# Substitutions in a minibinder against an efflux adaptor subunit

The target is the efflux RND transporter periplasmic adaptor subunit from Prosthecochloris.

Target sequence: MAVSFCLVLGACHGGGESLPSAAHDVVRAETDGVAEALQVVRPGGEDVIAVPSSAVFMRGQLEGLQVLGPDGAMSVRWVRTGSEMDGTVAVLSGLDAGEIVVVPYDPSLEEGDLVTPKQ

Starting binder: QREAYRLFSSPEEGEFLRRALEAFERAEELGLDLGPDYKKIKRKVKKLIKEFEENGSFVISDEDLDAMLDKYNEVKRAIAKAAQ

Modelled complex:
Amino acid sequence: MAVSFCLVLGACHGGGESLPSAAHDVVRAETDGVAEALQVVRPGGEDVIAVPSSAVFMRGQLEGLQVLGPDGAMSVRWVRTGSEMDGTVAVLSGLDAGEIVVVPYDPSLEEGDLVTPKQ
Amino acid sequence: QREAYRLFSSPEEGEFLRRALEAFERAEELGLDLGPDYKKIKRKVKKLIKEFEENGSFVISDEDLDAMLDKYNEVKRAIAKAAQ
Repeated sequence: MAVSFCLVLGACHGGGESLPSAAHDVVRAETDGVAEALQVVRPGGEDVIAVPSSAVFMRGQLEGLQVLGPDGAMSVRWVRTGSEMDGTVAVLSGLDAGEIVVVPYDPSLEEGDLVTPKQ
Repeated sequence: QREAYRLFSSPEEGEFLRRALEAFERAEELGLDLGPDYKKIKRKVKKLIKEFEENGSFVISDEDLDAMLDKYNEVKRAIAKAAQ
């Protein structure tokens, strides 16, 4: 009886991620905002990539960002983050400067959605 | 400097490993070039899946975690490109 909850718990959006395919439905979505990943110098002289802290979501200890490709297609990017400072967090691995991320994290978005900021 | 190791023990983290393996296998089915370190990273993912199944957790260094995340992110992009 309780085993039937797999459908609810197994909802494909629990991680917000699926493999890309040519056959999936394209969904157009609007988001509150985006931010460009910025190269910054942190105390100690290291260059790091920074994003707004609200862009980062957690799955257990795994950290993700919603990254928009050149065509606006959203894909989950798995990253490792460092320290937070002034509302931003360092991205130590997984993101390049200049990439565009959804801000804040938007749980309604799915892998492959074509995303535009609200006008 | 010594590598930091981190313990992962949540269902989401186990599911991540399985999704990464699925992506690697999908890319192989598509015949994609997965780079010189692919085979080593896939073997590590399989080992971690087994460790998680046996112990409810797995341990990985930050360096190996970065490599695994980078490869998984790369493979996802390659699959998406092949689907265009």

All structures and outcomes here are computed predictions, not measurements.

## Mutant 1: E13->P

The starting binder is the first template, meaning the best design so far. Its E13, in helix 1, lies against target G60 and L62 and hydrogen-bonds to the Q61 backbone. Does E13->P improve predicted recognition of the target?

Result: No, predicted recognition worsens. P13 keeps only the L62 contact. Binder S9 gains a backbone hydrogen bond to target Q61, but binder F16 and Y72 lose contact with target L62 and W78, respectively. The rigid proline ring may shift how the helix sits.

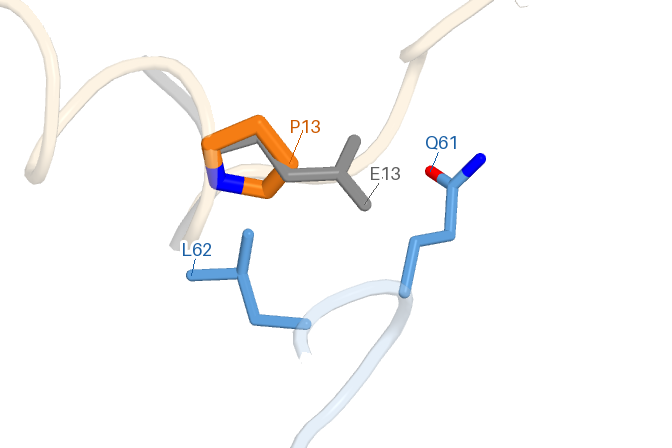
E13->P near target Q61 and L62, with the old side chain in gray (laid onto the new pose), the new one in orange and target residues in blue. In every panel, a dashed line is a polar contact in that particular model; the discussion ignores those that don't recur across predictions.

## Mutant 2: R19->Q

Binder R19, in helix 1, hydrogen-bonds to the backbone of target E17. In which direction, if any, does R19->Q move predicted binding?

Result: Downward: predicted binding deteriorates sharply. Q19 makes no lasting target contact, probably because glutamine lacks the reach and positive charge of arginine.

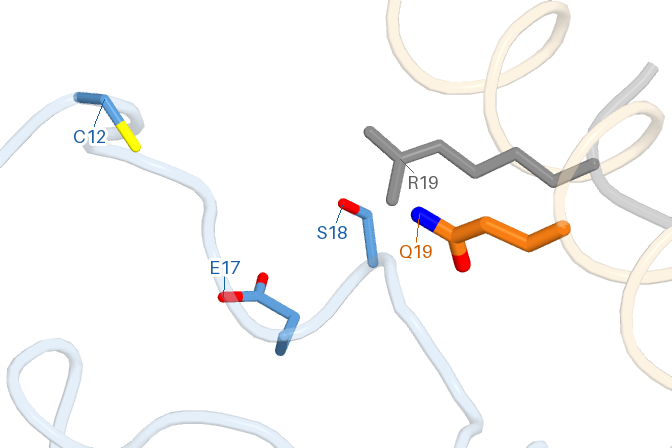
R19->Q with target C12, E17 and S18.

## Mutant 3: N73->A

Binder N73, in helix 3, rests against target R77 and hydrogen-bonds to the W78 backbone. How does N73->A compare with the template?

Result: It is predicted to outperform the template, and takes its place. A73 touches target R77 and G94, binder L69 gains target R80 and S93, and binder D70 also reaches S93. A small methyl group may let the helix settle closer, outweighing the lost hydrogen bond.

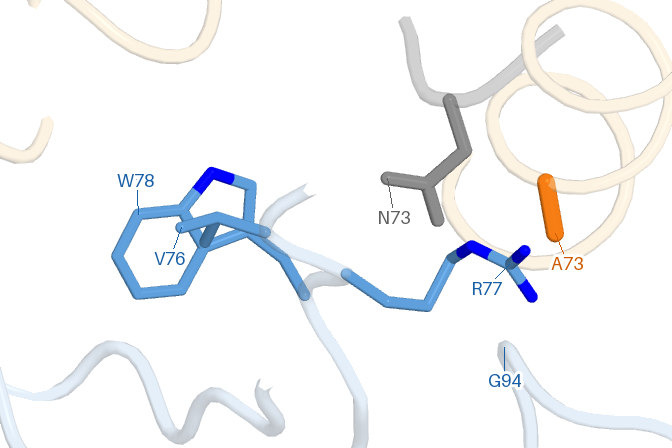
N73->A with target V76, R77, W78 and G94.

## Mutant 4: F8->L

Binder F8, in strand 1, lies against target Q61. Is F8->L a gain or a loss for predicted binding?

Result: Seemingly a loss. L8 still touches Q61, and binder R19 gains a salt bridge to target E111, so the contacts do not explain the decline. A flat ring may fit this target loop better than a branched side chain.

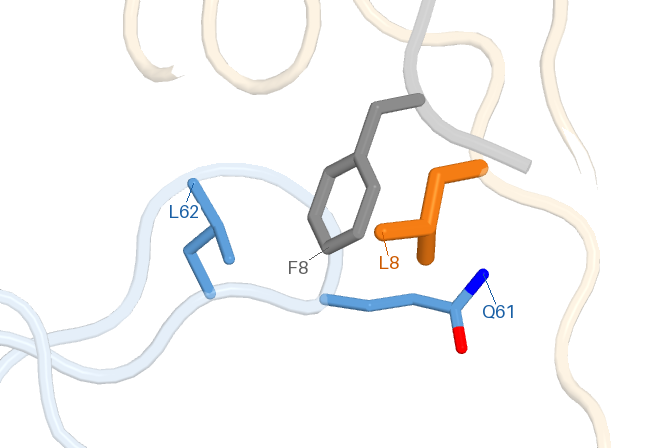
F8->L with target Q61 and L62.

## Mutant 5: L65->F

Binder L65, in helix 3, only grazes target R80. Is L65->F worth synthesizing if the goal is tighter binding?

Result: Probably not; predicted binding looks unchanged. F65 reaches target L62, while binder D62 loses its salt bridge to target R80. The hydrophobic gain and the electrostatic loss may cancel, and the template keeps L65.

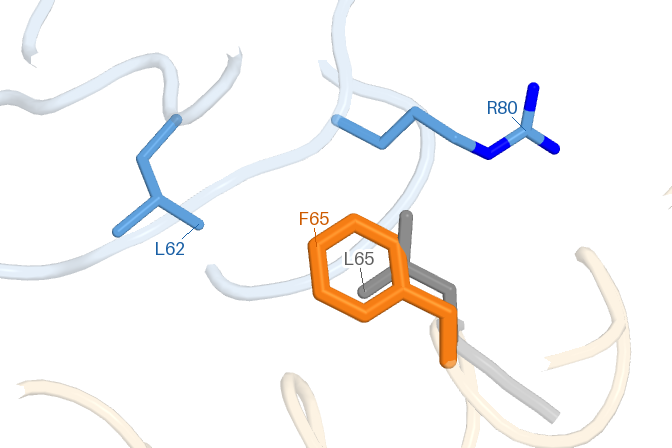
L65->F with target L62 and R80.

## Mutant 6: A73->V

Binder A73 sits against target R77 and G94. Is it true that A73->V leaves predicted binding unaffected?

Result: No, predicted binding drops steeply. V73 touches the same residues, but salt bridges from binder K76 to target E111 and from binder R77 to target E99 disappear. New contacts by binder F8 and R19 do not compensate. Valine, branched at its beta carbon, probably crowds this spot and suits a helix less well than alanine.

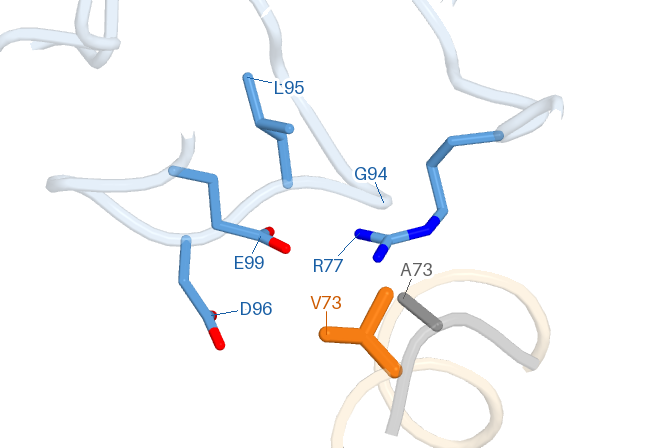
A73->V with target R77, G94, L95, D96 and E99.

## Mutant 7: E12->W

Binder E12, in helix 1, leans on target R59. Does E12->W confer improved recognition in the prediction?

Result: No; predicted recognition is essentially unaffected, and E12 stays. W12 also lies against R59 and finds no new partner, which suggests that extra bulk is tolerated here but adds little.

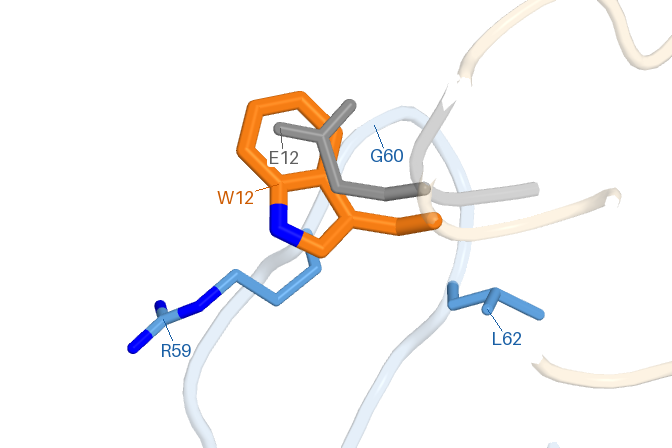
E12->W with target R59, G60 and L62.

## Mutant 8: A73->T

The template's A73 presents its methyl group to target R77 and G94. Which way, if either, does predicted binding move with A73->T?

Result: Downward: predicted binding deteriorates. T73 keeps both contacts and adds a hydrogen bond to the G94 backbone. Threonine is branched like valine and probably fits poorly for the same reason, though its hydrogen bond may soften the penalty.

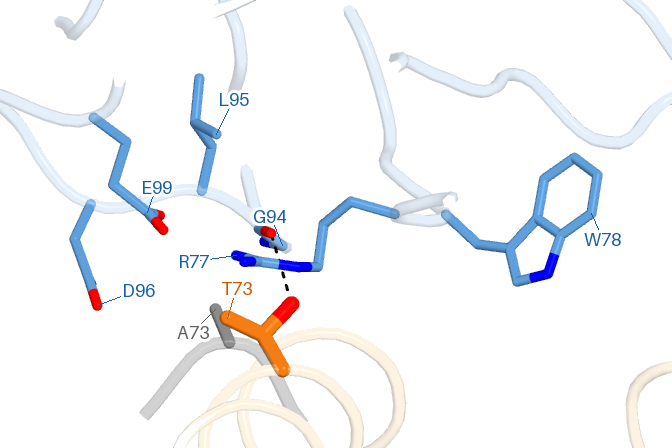
A73->T with target R77, W78, G94, L95, D96 and E99.

## Mutant 9: E13->S

In the current template, E13 touches target Q61 and L62 and hydrogen-bonds to the Q61 backbone. How does E13->S fare against that template?

Result: It is predicted to do better, and becomes the new template. S13 only brushes Q61 and L62, but binder loop residues S9 and S10 form backbone hydrogen bonds to Q61, and S10 also nestles against it. A small side chain may let the loop approach without the backbone constraint that proline imposes.

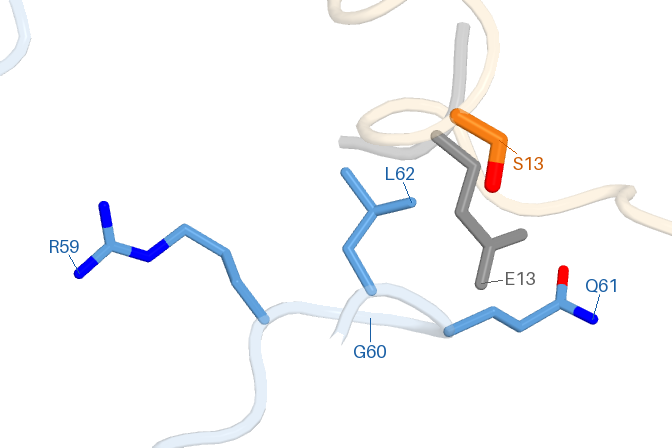
E13->S with target R59, G60, Q61 and L62.

## Mutant 10: K40->R

Binder K40, in helix 2, has no persistent contact with the target. Would you expect K40->R to be a gain or a loss for binding?

Result: Seemingly neither; the prediction is a wash, and K40 stays. R40 also makes no lasting contact, so exchanging positive residues away from the interface probably matters little.

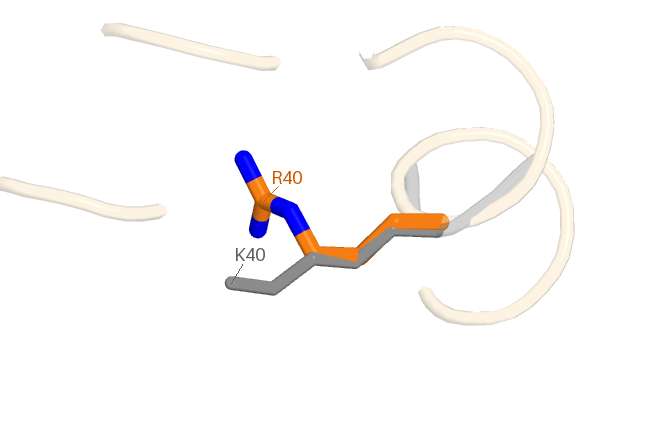
K40->R, with no target residue near enough to draw.

## Mutant 11: D62->E

Binder D62, in helix 3, lies against target R80 and forms a salt bridge with it. Is D62->E worth making for tighter binding?

Result: Probably not; computed binding is about the same, and D62 stays. E62 preserves both the contact and the salt bridge. The flexible arginine can presumably meet a carboxylate at either length.

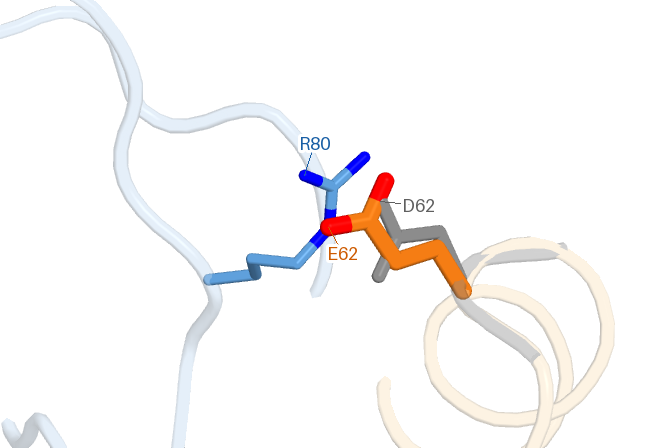
D62->E with target R80.

## Mutant 12: R6->E

Binder R6, in strand 1, holds its positive charge near that of target R80. Is it true that R6->E leaves modelled binding unaffected?

Result: Yes, modelled binding is essentially unaffected, and R6 stays. E6 removes the pairing of like charges but only skims R80, without forming a salt bridge. Water may screen either charge at this position.

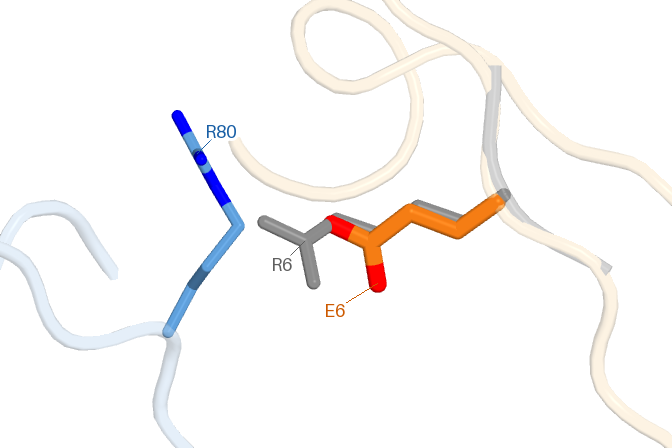
R6->E with target R80.

## Mutant 13: K76->G

Binder K76, in helix 3, hydrogen-bonds to target S75 and the V76 backbone and forms a salt bridge with target E111. Does K76->G improve predicted recognition?

Result: No; predicted recognition is about the same, and K76 stays. G76 has no stable target contact. The lysine's polar bonds may only just repay the cost of shedding water and immobilizing a long side chain.

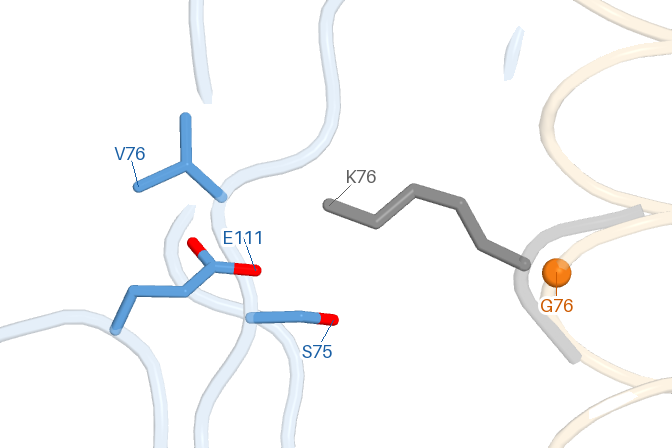
K76->G with target S75, V76 and E111.

## Mutant 14: L7->V

Binder L7, in strand 1, makes a backbone hydrogen bond to target Q61. What is the direction of any change in predicted binding with L7->V?

Result: No directional change is predicted, and L7 stays. V7 makes the same hydrogen bond, probably because a main-chain interaction depends little on which of these side chains is attached.

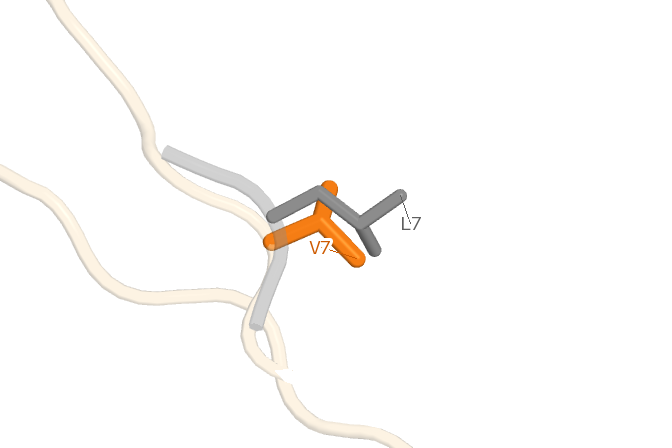
L7->V, with no target residue close enough to show.

## Mutant 15: L69->Y

Binder L69, in helix 3, rests on target W78, V79, R80 and S93. How does L69->Y measure up to the template?

Result: It is predicted to match the template, which keeps L69. Y69 covers the same residues. This patch appears to accept an aliphatic or an aromatic side chain, with no clear reward for the larger ring.

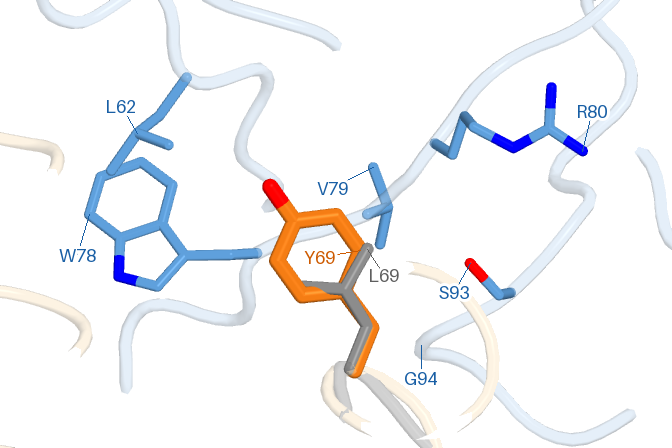
L69->Y with target L62, W78, V79, R80, S93 and G94.

## Mutant 16: K76->I

The template's K76 makes polar contacts with target S75, V76 and E111. Is the hydrophobic substitution K76->I a predicted gain or loss for binding?

Result: Seemingly neither, so the template stands. I76 gives up those bonds and only lightly touches S75. As with glycine, this suggests that the lysine contributes little on balance.

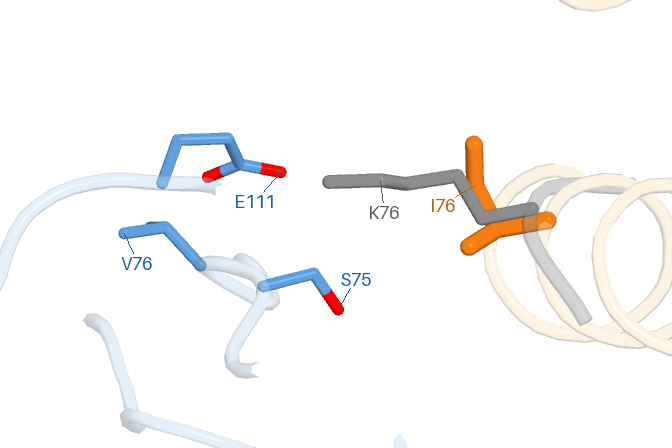
K76->I with target S75, V76 and E111.

## Mutant 17: K76->L

K76->L puts a nonpolar, helix-favoring residue in place of the binder lysine that bonds to target S75, V76 and E111. Is it worth synthesizing for tighter binding?

Result: Probably not; expected binding looks unchanged, and K76 stays. L76 merely grazes target R77. With lysine, glycine, isoleucine and leucine faring alike, this position probably carries little of the interface.

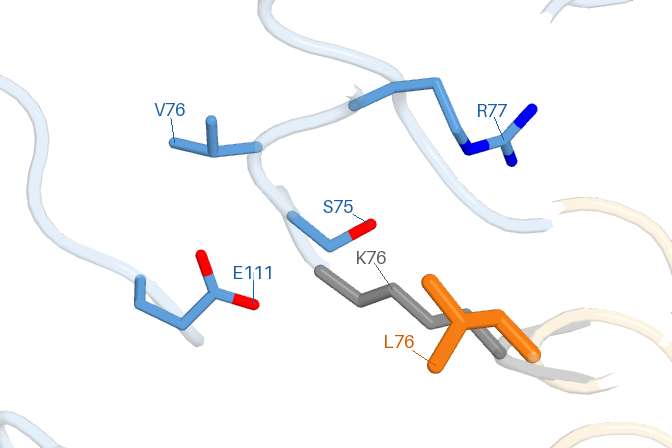
K76->L with target S75, V76, R77 and E111.

## The final design: E13->S/N73->A

The best design is mutant 9, which carries E13->S/N73->A. It is predicted to be far better than the starting binder, and its interface is modelled with confidence.

Final binder: QREAYRLFSSPESGEFLRRALEAFERAEELGLDLGPDYKKIKRKVKKLIKEFEENGSFVISDEDLDAMLDKYAEVKRAIAKAAQ

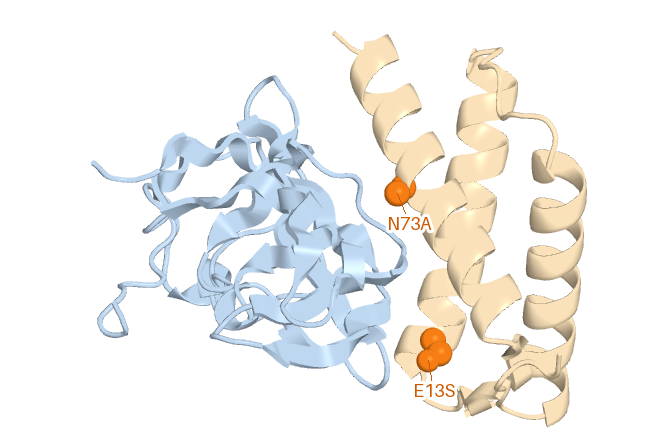
The final complex, with the target in pale blue, the binder in pale orange and the side chains changed by E13->S/N73->A as orange spheres.

## What this target wants from a binder

The predictions favor a close approach at two sites. At target Q61, binder L7, S9 and S10 supply backbone hydrogen bonds. Nearby, phenylalanine is preferred to leucine at binder position 8, and a small serine to glutamate at position 13.

At the second site, binder helix 3 lies across target R77 to R80, S93 and G94. Alanine is favored at binder position 73, where every larger residue tried fares worse, even those that hydrogen-bond to the target. Leucine or tyrosine at binder position 69 covers the patch around target W78, while acidic side chains at binder positions 62 and 66 pair with target R80.

In the binder, the predictions argue against proline at position 13 and beta-branched residues at 73. They also strongly favor arginine over glutamine at 19, at least in the starting design. The substitutions tried at binder positions 6, 7, 12, 40, 62, 65, 69 and 76 make little predicted difference. Both predicted gains come from smaller side chains, which appear to let neighboring binder residues reach the target.